A tyrosine in an exposed loop marked the site addressed on the putative ABC transporter ATP-binding protein YknY, together with a leucine-rich helix just beyond it. The binder was a 91-residue helical minibinder. All structures and binding outcomes described here were predicted by computation, not measured.

Target sequence: MEDAPLIRLEQATKTYHLGDVETHVLRGVDLDIGSGEFVALQGPSGSGKSTLLHIIGLLDRPSSGRYLLRGQDVSQLDDDALSGLRNRLIGFVFQSFYLIPYASALDNVLLPGLYGDRPGHELRERAAHLLEQVGLGDRMRHKPSQLSGGQQQRVALARSLLNDPDLILADEPTGQLDSATSAEIMALLAQVNAQGKTIVVVTHDEETASHAKRRVLVLDGRIE

Starting binder sequence: SDPAIALRIMALFNKLDYKELKEILRPKQPYEVMDFHVFIEVFAEAGNFEQARDYVRRLRRVAKQAPKSKQKLLLDMTDEAEDYVDELERQ

Predicted starting complex, target first:
Amino acid sequence: MEDAPLIRLEQATKTYHLGDVETHVLRGVDLDIGSGEFVALQGPSGSGKSTLLHIIGLLDRPSSGRYLLRGQDVSQLDDDALSGLRNRLIGFVFQSFYLIPYASALDNVLLPGLYGDRPGHELRERAAHLLEQVGLGDRMRHKPSQLSGGQQQRVALARSLLNDPDLILADEPTGQLDSATSAEIMALLAQVNAQGKTIVVVTHDEETASHAKRRVLVLDGRIE
Amino acid sequence: SDPAIALRIMALFNKLDYKELKEILRPKQPYEVMDFHVFIEVFAEAGNFEQARDYVRRLRRVAKQAPKSKQKLLLDMTDEAEDYVDELERQ
Repeated sequence: MEDAPLIRLEQATKTYHLGDVETHVLRGVDLDIGSGEFVALQGPSGSGKSTLLHIIGLLDRPSSGRYLLRGQDVSQLDDDALSGLRNRLIGFVFQSFYLIPYASALDNVLLPGLYGDRPGHELRERAAHLLEQVGLGDRMRHKPSQLSGGQQQRVALARSLLNDPDLILADEPTGQLDSATSAEIMALLAQVNAQGKTIVVVTHDEETASHAKRRVLVLDGRIE
Repeated sequence: SDPAIALRIMALFNKLDYKELKEILRPKQPYEVMDFHVFIEVFAEAGNFEQARDYVRRLRRVAKQAPKSKQKLLLDMTDEAEDYVDELERQ
């Protein structure tokens, strides 16, 4: 239904056990995000915003509460089911790019497709097309050490789009970039949003957050 | 399963000891091809070349069993991964 959000969290909590220490990072989060939204999750370091993004991204499970993705309760799915959904529905962009250092830009972009059914030549063709779209058509054979930080983030954005996901999650996507390069990356995210993709950005930076249409403040494991 | 996720775990490497890293990186089964690449990088960067090479061998085995249309791609990537481990060990 058009009223159902793409993302719904119902009293989501997260508690980590590191050794004997228990840390309550999320303390009951209710959050709805509709298809096609561009949302910034803001908050200070330690607020829980990255943990929240990881739960939304199916990288982690809530300790309690519910998470509905496209109306499906994904809180209790097994790891294989979560991995399949994550691969199909969600693309990631991270502050530190996280490119495989021994792989070319082209190979980094096609990696999410290795789990699907496409032949290798089709994966290369799509990866090349995406690299052209982010302005790196002449850098496809370069390894990350041969690319600037902005170019590496463009590779990461192209990678996030390979499986044509519904949702792009960006964790501090401009945190290692100067302001001019940051604006370029955020403009690319805005173009992706304009094509109908849902964007969720975690950031503490006000300029980065200003690109979102909706802002959500995360404090001490709760949404304000 | 997603390279961005697995690479995120590598970023946490500097904040966690080896036991905690192994627990975070112990993916649920079955392992996917991308998981092997992440483990290779993380263990090689940590200086655990024995484990890194174990994952190179596992990746090569999976690559040889892959559909013909993907075998060259996966084997080439496995060769690059092995070279990477060899280079780091020489340092």

In the starting model, binder His37, Ala81 and Tyr84 gathered around that tyrosine, target Tyr102, while binder Met34, Leu73 and Met77 lay along the target helix bearing Leu110, Leu111, Leu114 and Tyr115. Each candidate was made from the parent sequence, meaning the best design up to that point, and only improvements were carried forward.

## Candidate 1: positions 8 and 70

Mutating Arg8 to Val and Lys70 to Gln in the binder left predicted binding about as it was. Position 8, in the first helix, had no stable target contact in either form. In the fifth helix, Lys70 had hydrogen-bonded to the backbone of target Leu114 and Gly116; Gln70 instead bonded to that of Gly113, Tyr115 and Arg118 and rested against Leu114. The binder shifted, gaining some packing but losing the salt bridge from its Glu80 to target Lys143, changes that may have cancelled out.

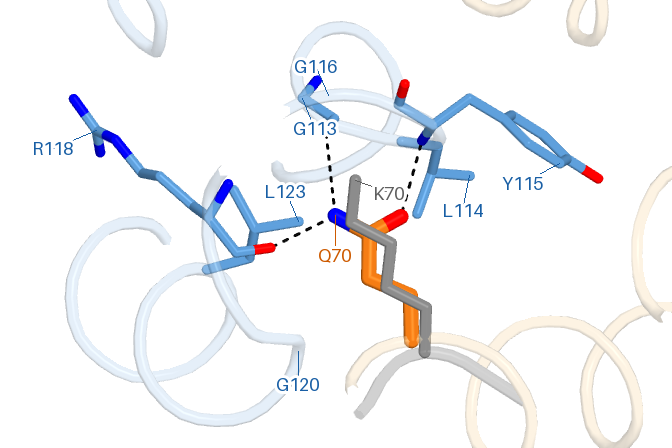
Binder Lys70 (gray) to Gln (orange), with target residues in blue, including Gly113, Leu114, Tyr115, Gly116 and Arg118. In every panel, a dashed line is a polar contact in that particular model; only those that persist from model to model count as bonds in the text.

## Candidate 2: positions 3 and 70

The binder was modified through Pro3 to Trp and Lys70 to Val, and its predicted affinity fell. Pro3, in the N-terminal loop, had made no lasting contact, and the new complex could not be modelled reliably. Valine cannot replace the hydrogen bonds of the lysine side chain, a plausible cost, although the bulky tryptophan may also have contributed.

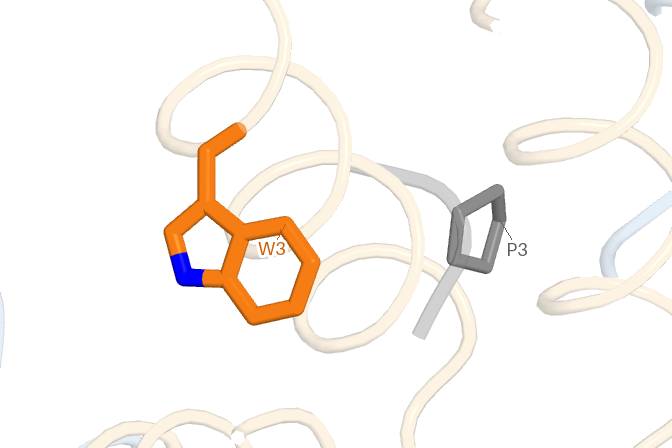
Binder Pro3 to Trp, with the parent overlaid on the new pose and no target residue near enough to draw.

## Candidate 3: positions 4 and 84

As a result of Ala4 to Val and Tyr84 to Ile, much predicted affinity was lost. Binder Ala4 had only grazed target Phe92, whereas Tyr84, in the fifth helix, had lain against target Pro101 and Tyr102. Aromatic rings pack well on proline and tyrosine, so losing one may have mattered, but the new placement was uncertain and neither mutation was tested alone.

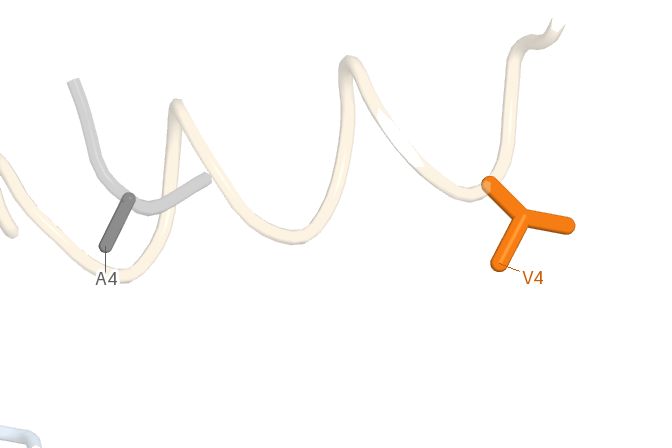
Binder Ala4 to Val, with the parent overlaid on the new pose and no target residue in range.

## Candidate 4: positions 1 and 77

The variant with Ser1 to Tyr and Met77 to Arg was predicted to bind far worse. The terminal Ser1 had brushed target Ser83 and Tyr115, and Met77, in the fifth helix, had pressed against target Leu114. No dependable binding mode emerged. A charge placed against the leucine patch was a likely cause, though the two mutations were not separated.

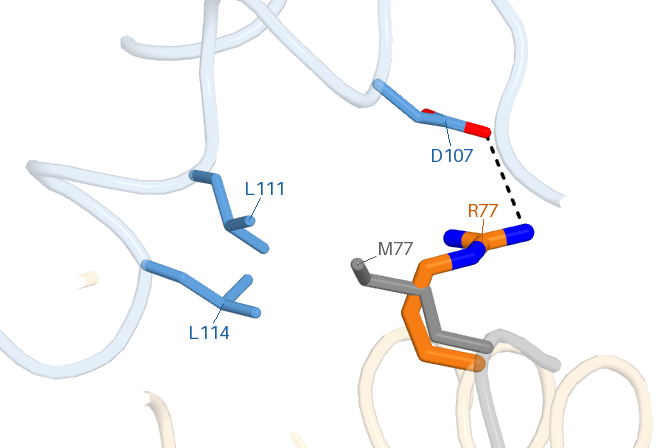
Binder Met77 to Arg, with target Asp107, Leu111 and Leu114.

## Candidate 5: positions 69 and 81

Ser69 to Leu with Ala81 to Met gave a far worse predicted binder. Both lay in the fifth helix: Ser69 had met target Pro119 and shared a backbone hydrogen bond with Gly120, and Ala81 had sat against target Tyr102. Either larger side chain might have crowded a close approach, but the complex was too uncertain to show this.

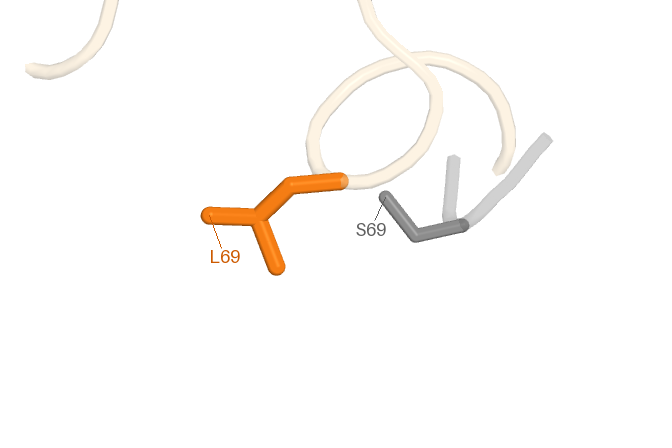
Binder Ser69 to Leu, with the parent superimposed on the new pose and no target residue close enough to show.

## Candidate 6: position 3

Pro3 to Ser in the binder left computed binding essentially unchanged. Unlike the proline, the serine lightly touched target His54 and Phe94. The pose shifted, bringing binder Ala6 against target Tyr98 and binder His37 against target Ile100, without evident benefit. The starting design remained the parent sequence.

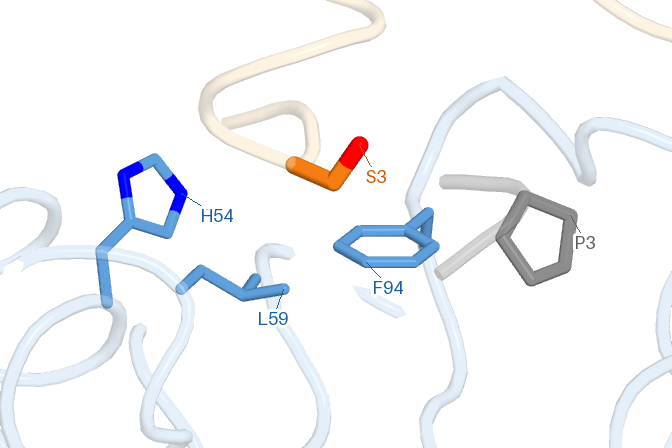
Binder Pro3 to Ser, with the parent overlaid on the new pose beside target His54, Leu59 and Phe94.

## Candidate 7: positions 8 and 74

The binder was altered through Arg8 to Gly and Leu74 to Ser, and its predicted affinity held roughly steady. Position 8 again lacked a stable contact. Leu74, in the fifth helix, had only skimmed target Leu114, and serine skimmed Leu114 and Tyr115 in a shifted pose. Apparently neither side chain had much to lose in this parent sequence, which was retained.

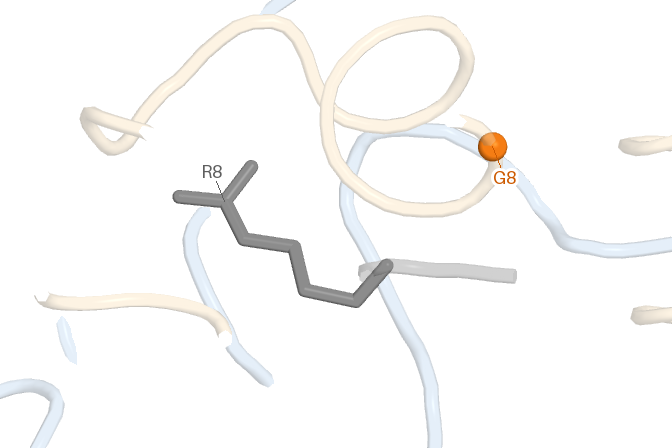
Binder Arg8 to Gly, with the parent overlaid on the new pose and no target residue within drawing distance.

## Candidate 8: positions 4 and 7

As a result of Ala4 to Ser and Leu7 to Asp, predicted affinity was lost. Binder Ala4 had made glancing contact with target Phe92, as had Leu7, in the first helix, with target Tyr98 and Arg159. The candidate could not be placed with confidence. Both mutations made this end of the binder more polar, which may have suited the aromatic surface poorly.

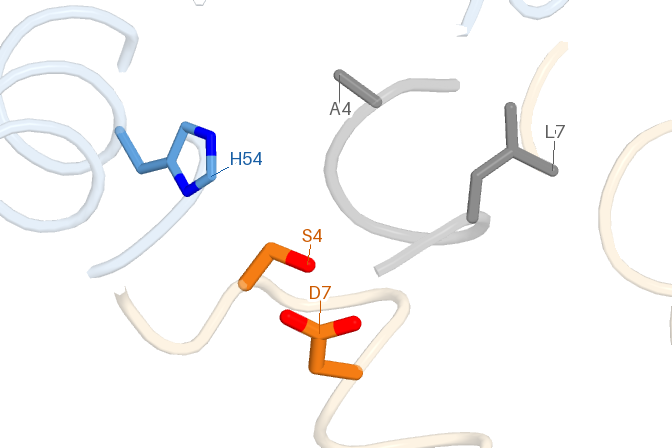
Binder Ala4 to Ser and Leu7 to Asp, with the parent overlaid on the new pose and target His54 drawn.

## Candidate 9: positions 3 and 45

The variant with Pro3 to Ser and Glu45 to Arg was predicted to bind better and became the parent sequence. Ser3 just reached target Arg86, and binder His37 gained packing with target Ile100. Because Ser3 alone had been neutral, Arg45 appeared to contribute, by itself or with the serine. Yet position 45, in the third helix, held no stable contact before or after, so the contacts did not explain the gain.

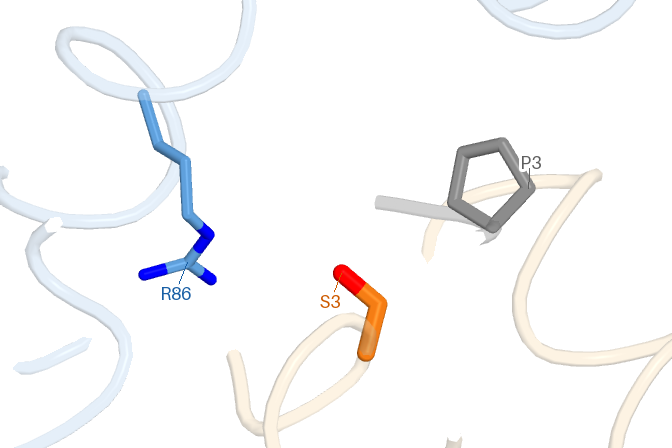
Binder Pro3 to Ser, with the parent superimposed on the new pose near target Arg86.

## Candidate 10: position 77

Met77 to Asn produced a far worse binder in the prediction. The methionine had nestled against target Leu111 and Leu114, and with asparagine no reliable pose was found. This single mutation, consistent with the earlier arginine, suggested that the leucine patch needed a nonpolar partner here.

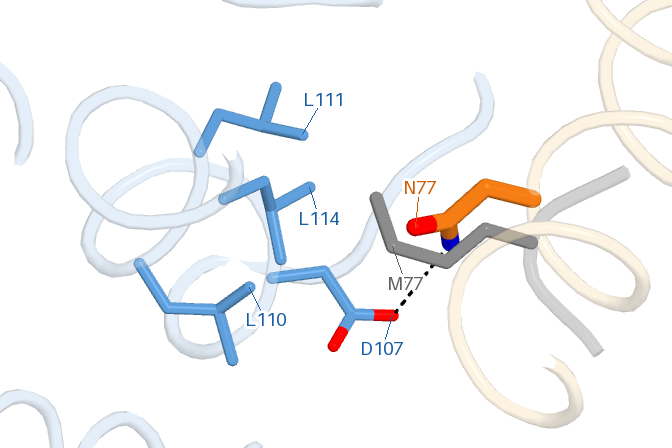
Binder Met77 to Asn, with target Asp107, Leu110, Leu111 and Leu114.

## Candidate 11: position 7

Leu7 to Asp, now alone, weakened predicted binding. The leucine's light contact with target Phe94 disappeared and the binder shifted, losing the packing of its Met10 with target Tyr98 and its Glu32 with target Tyr115. A carboxylate is costly to strip of water beside an aromatic surface, which may explain why effects spread beyond one marginal contact.

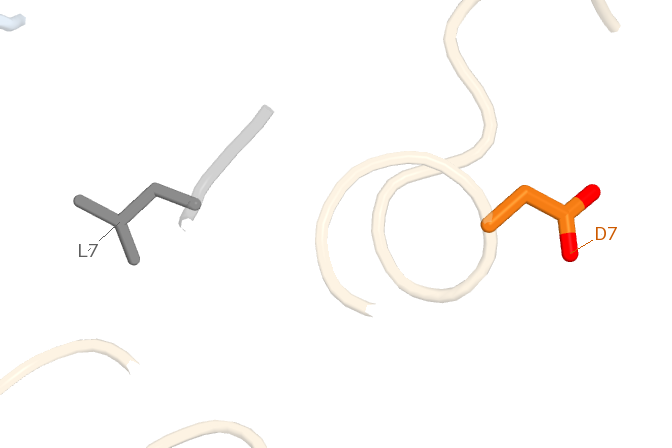
Binder Leu7 to Asp, with the parent overlaid on the new pose and no target residue near enough to appear.

## Candidate 12: positions 4 and 41

The binder was modified through Ala4 to Gly and Glu41 to Asp, and its predicted affinity rose. Ala4 had rested on target Leu59, whereas glycine only brushed Leu59 and Arg86. In the third helix, Asp41 kept the glutamate's contact with target Pro101. Binder Arg8 newly leaned on target Leu59, so the smaller residues may have let the binder settle more closely. Neither could be credited alone, and both were carried forward.

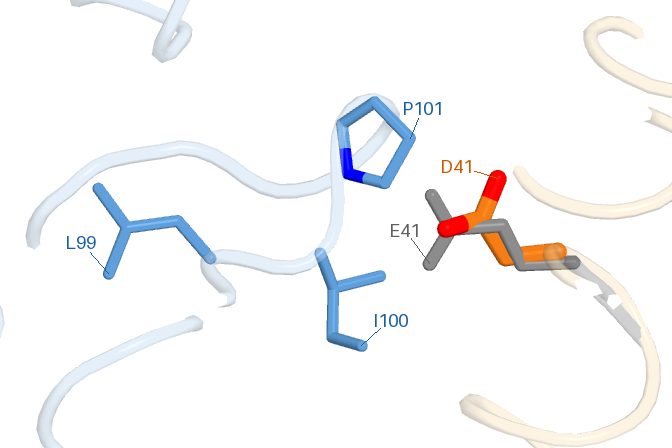
Binder Glu41 to Asp, with target Leu99, Ile100 and Pro101.

## Candidate 13: position 74

As a result of Leu74 to Ile, predicted affinity was gained, and the mutation was kept. Both isomers lay against target Leu114, but their neighbours made additional contacts: binder Ser69 hydrogen-bonded to the backbone of target Gly120, and binder Lys70 bonded to that of target Gly113 while leaning on Leu114. Isoleucine branches nearer the main chain and may have seated the fifth helix better against the end of the target helix.

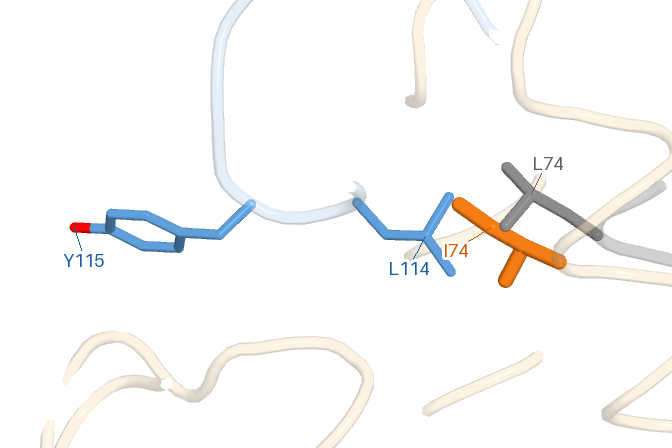
Binder Leu74 to Ile, with target Leu114 and Tyr115.

## Candidate 14: position 81

The Ala81 to Leu variant was predicted to bind far worse. The alanine's methyl group had fitted against target Tyr102, and the leucine variant had no well-defined placement. Together with the earlier methionine, this suggested there was room only for a small side chain, however hydrophobic its replacement.

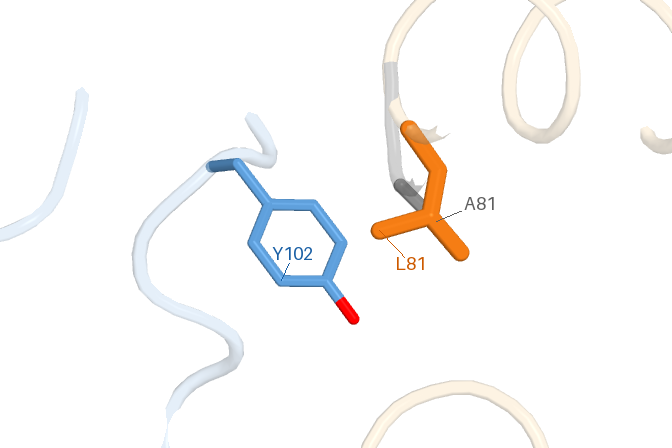
Binder Ala81 to Leu, with target Tyr102.

## Candidate 15: positions 3 and 80

Ser3 to Tyr with Glu80 to Met made a worse predicted binder. The backbone of Ser3 had hydrogen-bonded to target Arg86; tyrosine instead bonded to and lay against target Arg159. In the fifth helix, Glu80 had grazed target Tyr102, and methionine grazed Tyr102 and Asp107. Binder Leu7 and Arg8 lost their packing with target Leu59, and the Met10 backbone lost its hydrogen bond to target Tyr98. These first-helix losses may have outweighed the new contacts, though neither mutation was isolated.

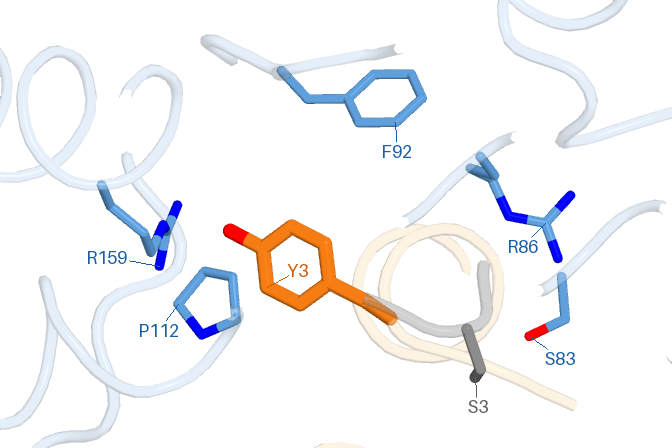
Binder Ser3 to Tyr, with target Ser83, Arg86, Phe92, Pro112 and Arg159.

## Candidate 16: positions 54 and 73

Asp54 to Tyr and Leu73 to Ile in the binder greatly strengthened predicted binding, and both entered the parent sequence. Position 54, in the fourth helix, made no consistent contact either way. Ile73 kept the leucine's contacts with target Leu114 and Gly120 and added Arg124. Elsewhere, binder Ser3 gained packing with target Asp79 and a side-chain hydrogen bond to Arg86, the Met10 backbone switched from target Tyr98 to Ser96, and Lys70 lost its bond to target Gly113. A better fit at position 73 was plausible, but an indirect effect of Tyr54 could not be excluded.

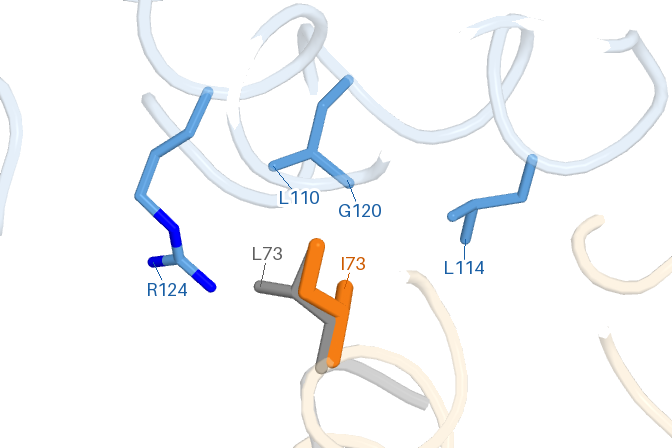
Binder Leu73 to Ile, with target Leu110, Leu114, Gly120 and Arg124.

## Candidate 17: positions 7 and 41

The binder was changed through Leu7 to Asp and Asp41 to Lys, and its predicted affinity fell sharply. Leu7 had sat among target Leu59, Phe92 and Phe94, while Asp41 had hydrogen-bonded to target Tyr98 and contacted Pro101. The candidate adopted a different pose, with Asp7 against target Tyr102 and Lys41 against Tyr98. Aspartate at position 7 had already been harmful alone, and the longer, oppositely charged lysine may have compounded the loss.

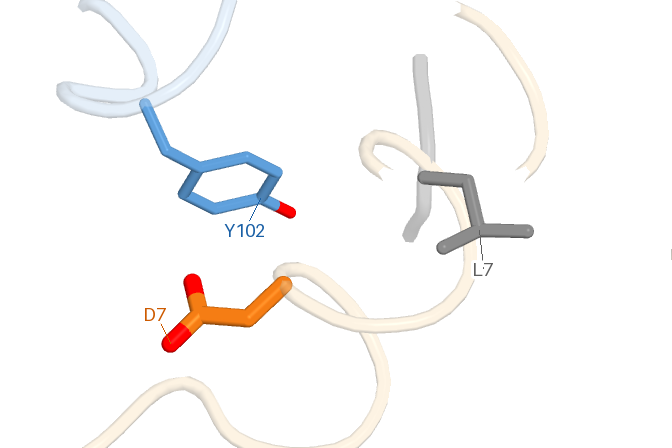
Binder Leu7 to Asp, with the parent overlaid on the new pose beside target Tyr102.

## The final design and the target's preferences

Candidate 16 was the best overall, with a confidently modelled interface and far better predicted binding than the start. It carried Pro3 to Ser, Ala4 to Gly, Glu41 to Asp, Glu45 to Arg, Asp54 to Tyr, Leu73 to Ile and Leu74 to Ile.

Final binder sequence: SDSGIALRIMALFNKLDYKELKEILRPKQPYEVMDFHVFIDVFARAGNFEQARYYVRRLRRVAKQAPKSKQKIILDMTDEAEDYVDELERQ

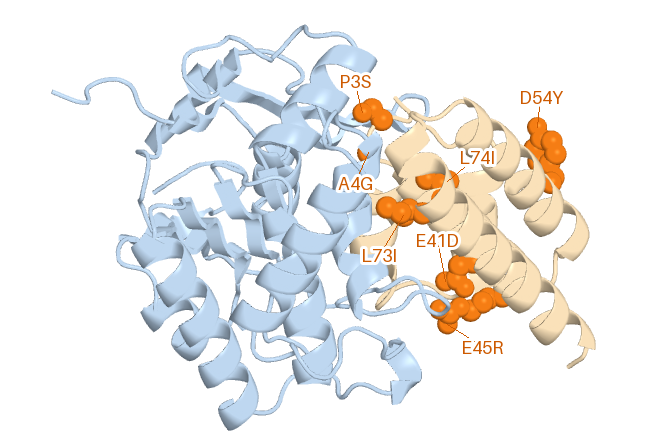
The final complex, with the target pale blue, the binder pale orange and side chains differing from the start as orange spheres.

The predictions favored a binder spanning three regions of the target. The helix around target Leu111 and Leu114 took nonpolar side chains, namely binder Val33, Met34, Ile73, Ile74 and Met77, with Ser69 and Lys70 donating hydrogen bonds to the backbone at and beyond its end. The loop from target Tyr98 to Tyr102 suited rings at binder Phe13, His37 and Tyr84, a short hydrogen-bond acceptor at Asp41 and a small residue at Ala81. The patch of target Leu59, Phe92 and Phe94 took hydrophobic binder Leu7, Met10 and Ala11, with Ser3 bonding to target Arg86 nearby.

The predictions argued most clearly against a negative charge at binder position 7, a polar residue at 77 and added bulk at 81. Paired mutations suggested, less firmly, keeping the ring at 84, a hydrogen-bond donor at 70, small residues at 3 and 69, and an acidic side chain at 41.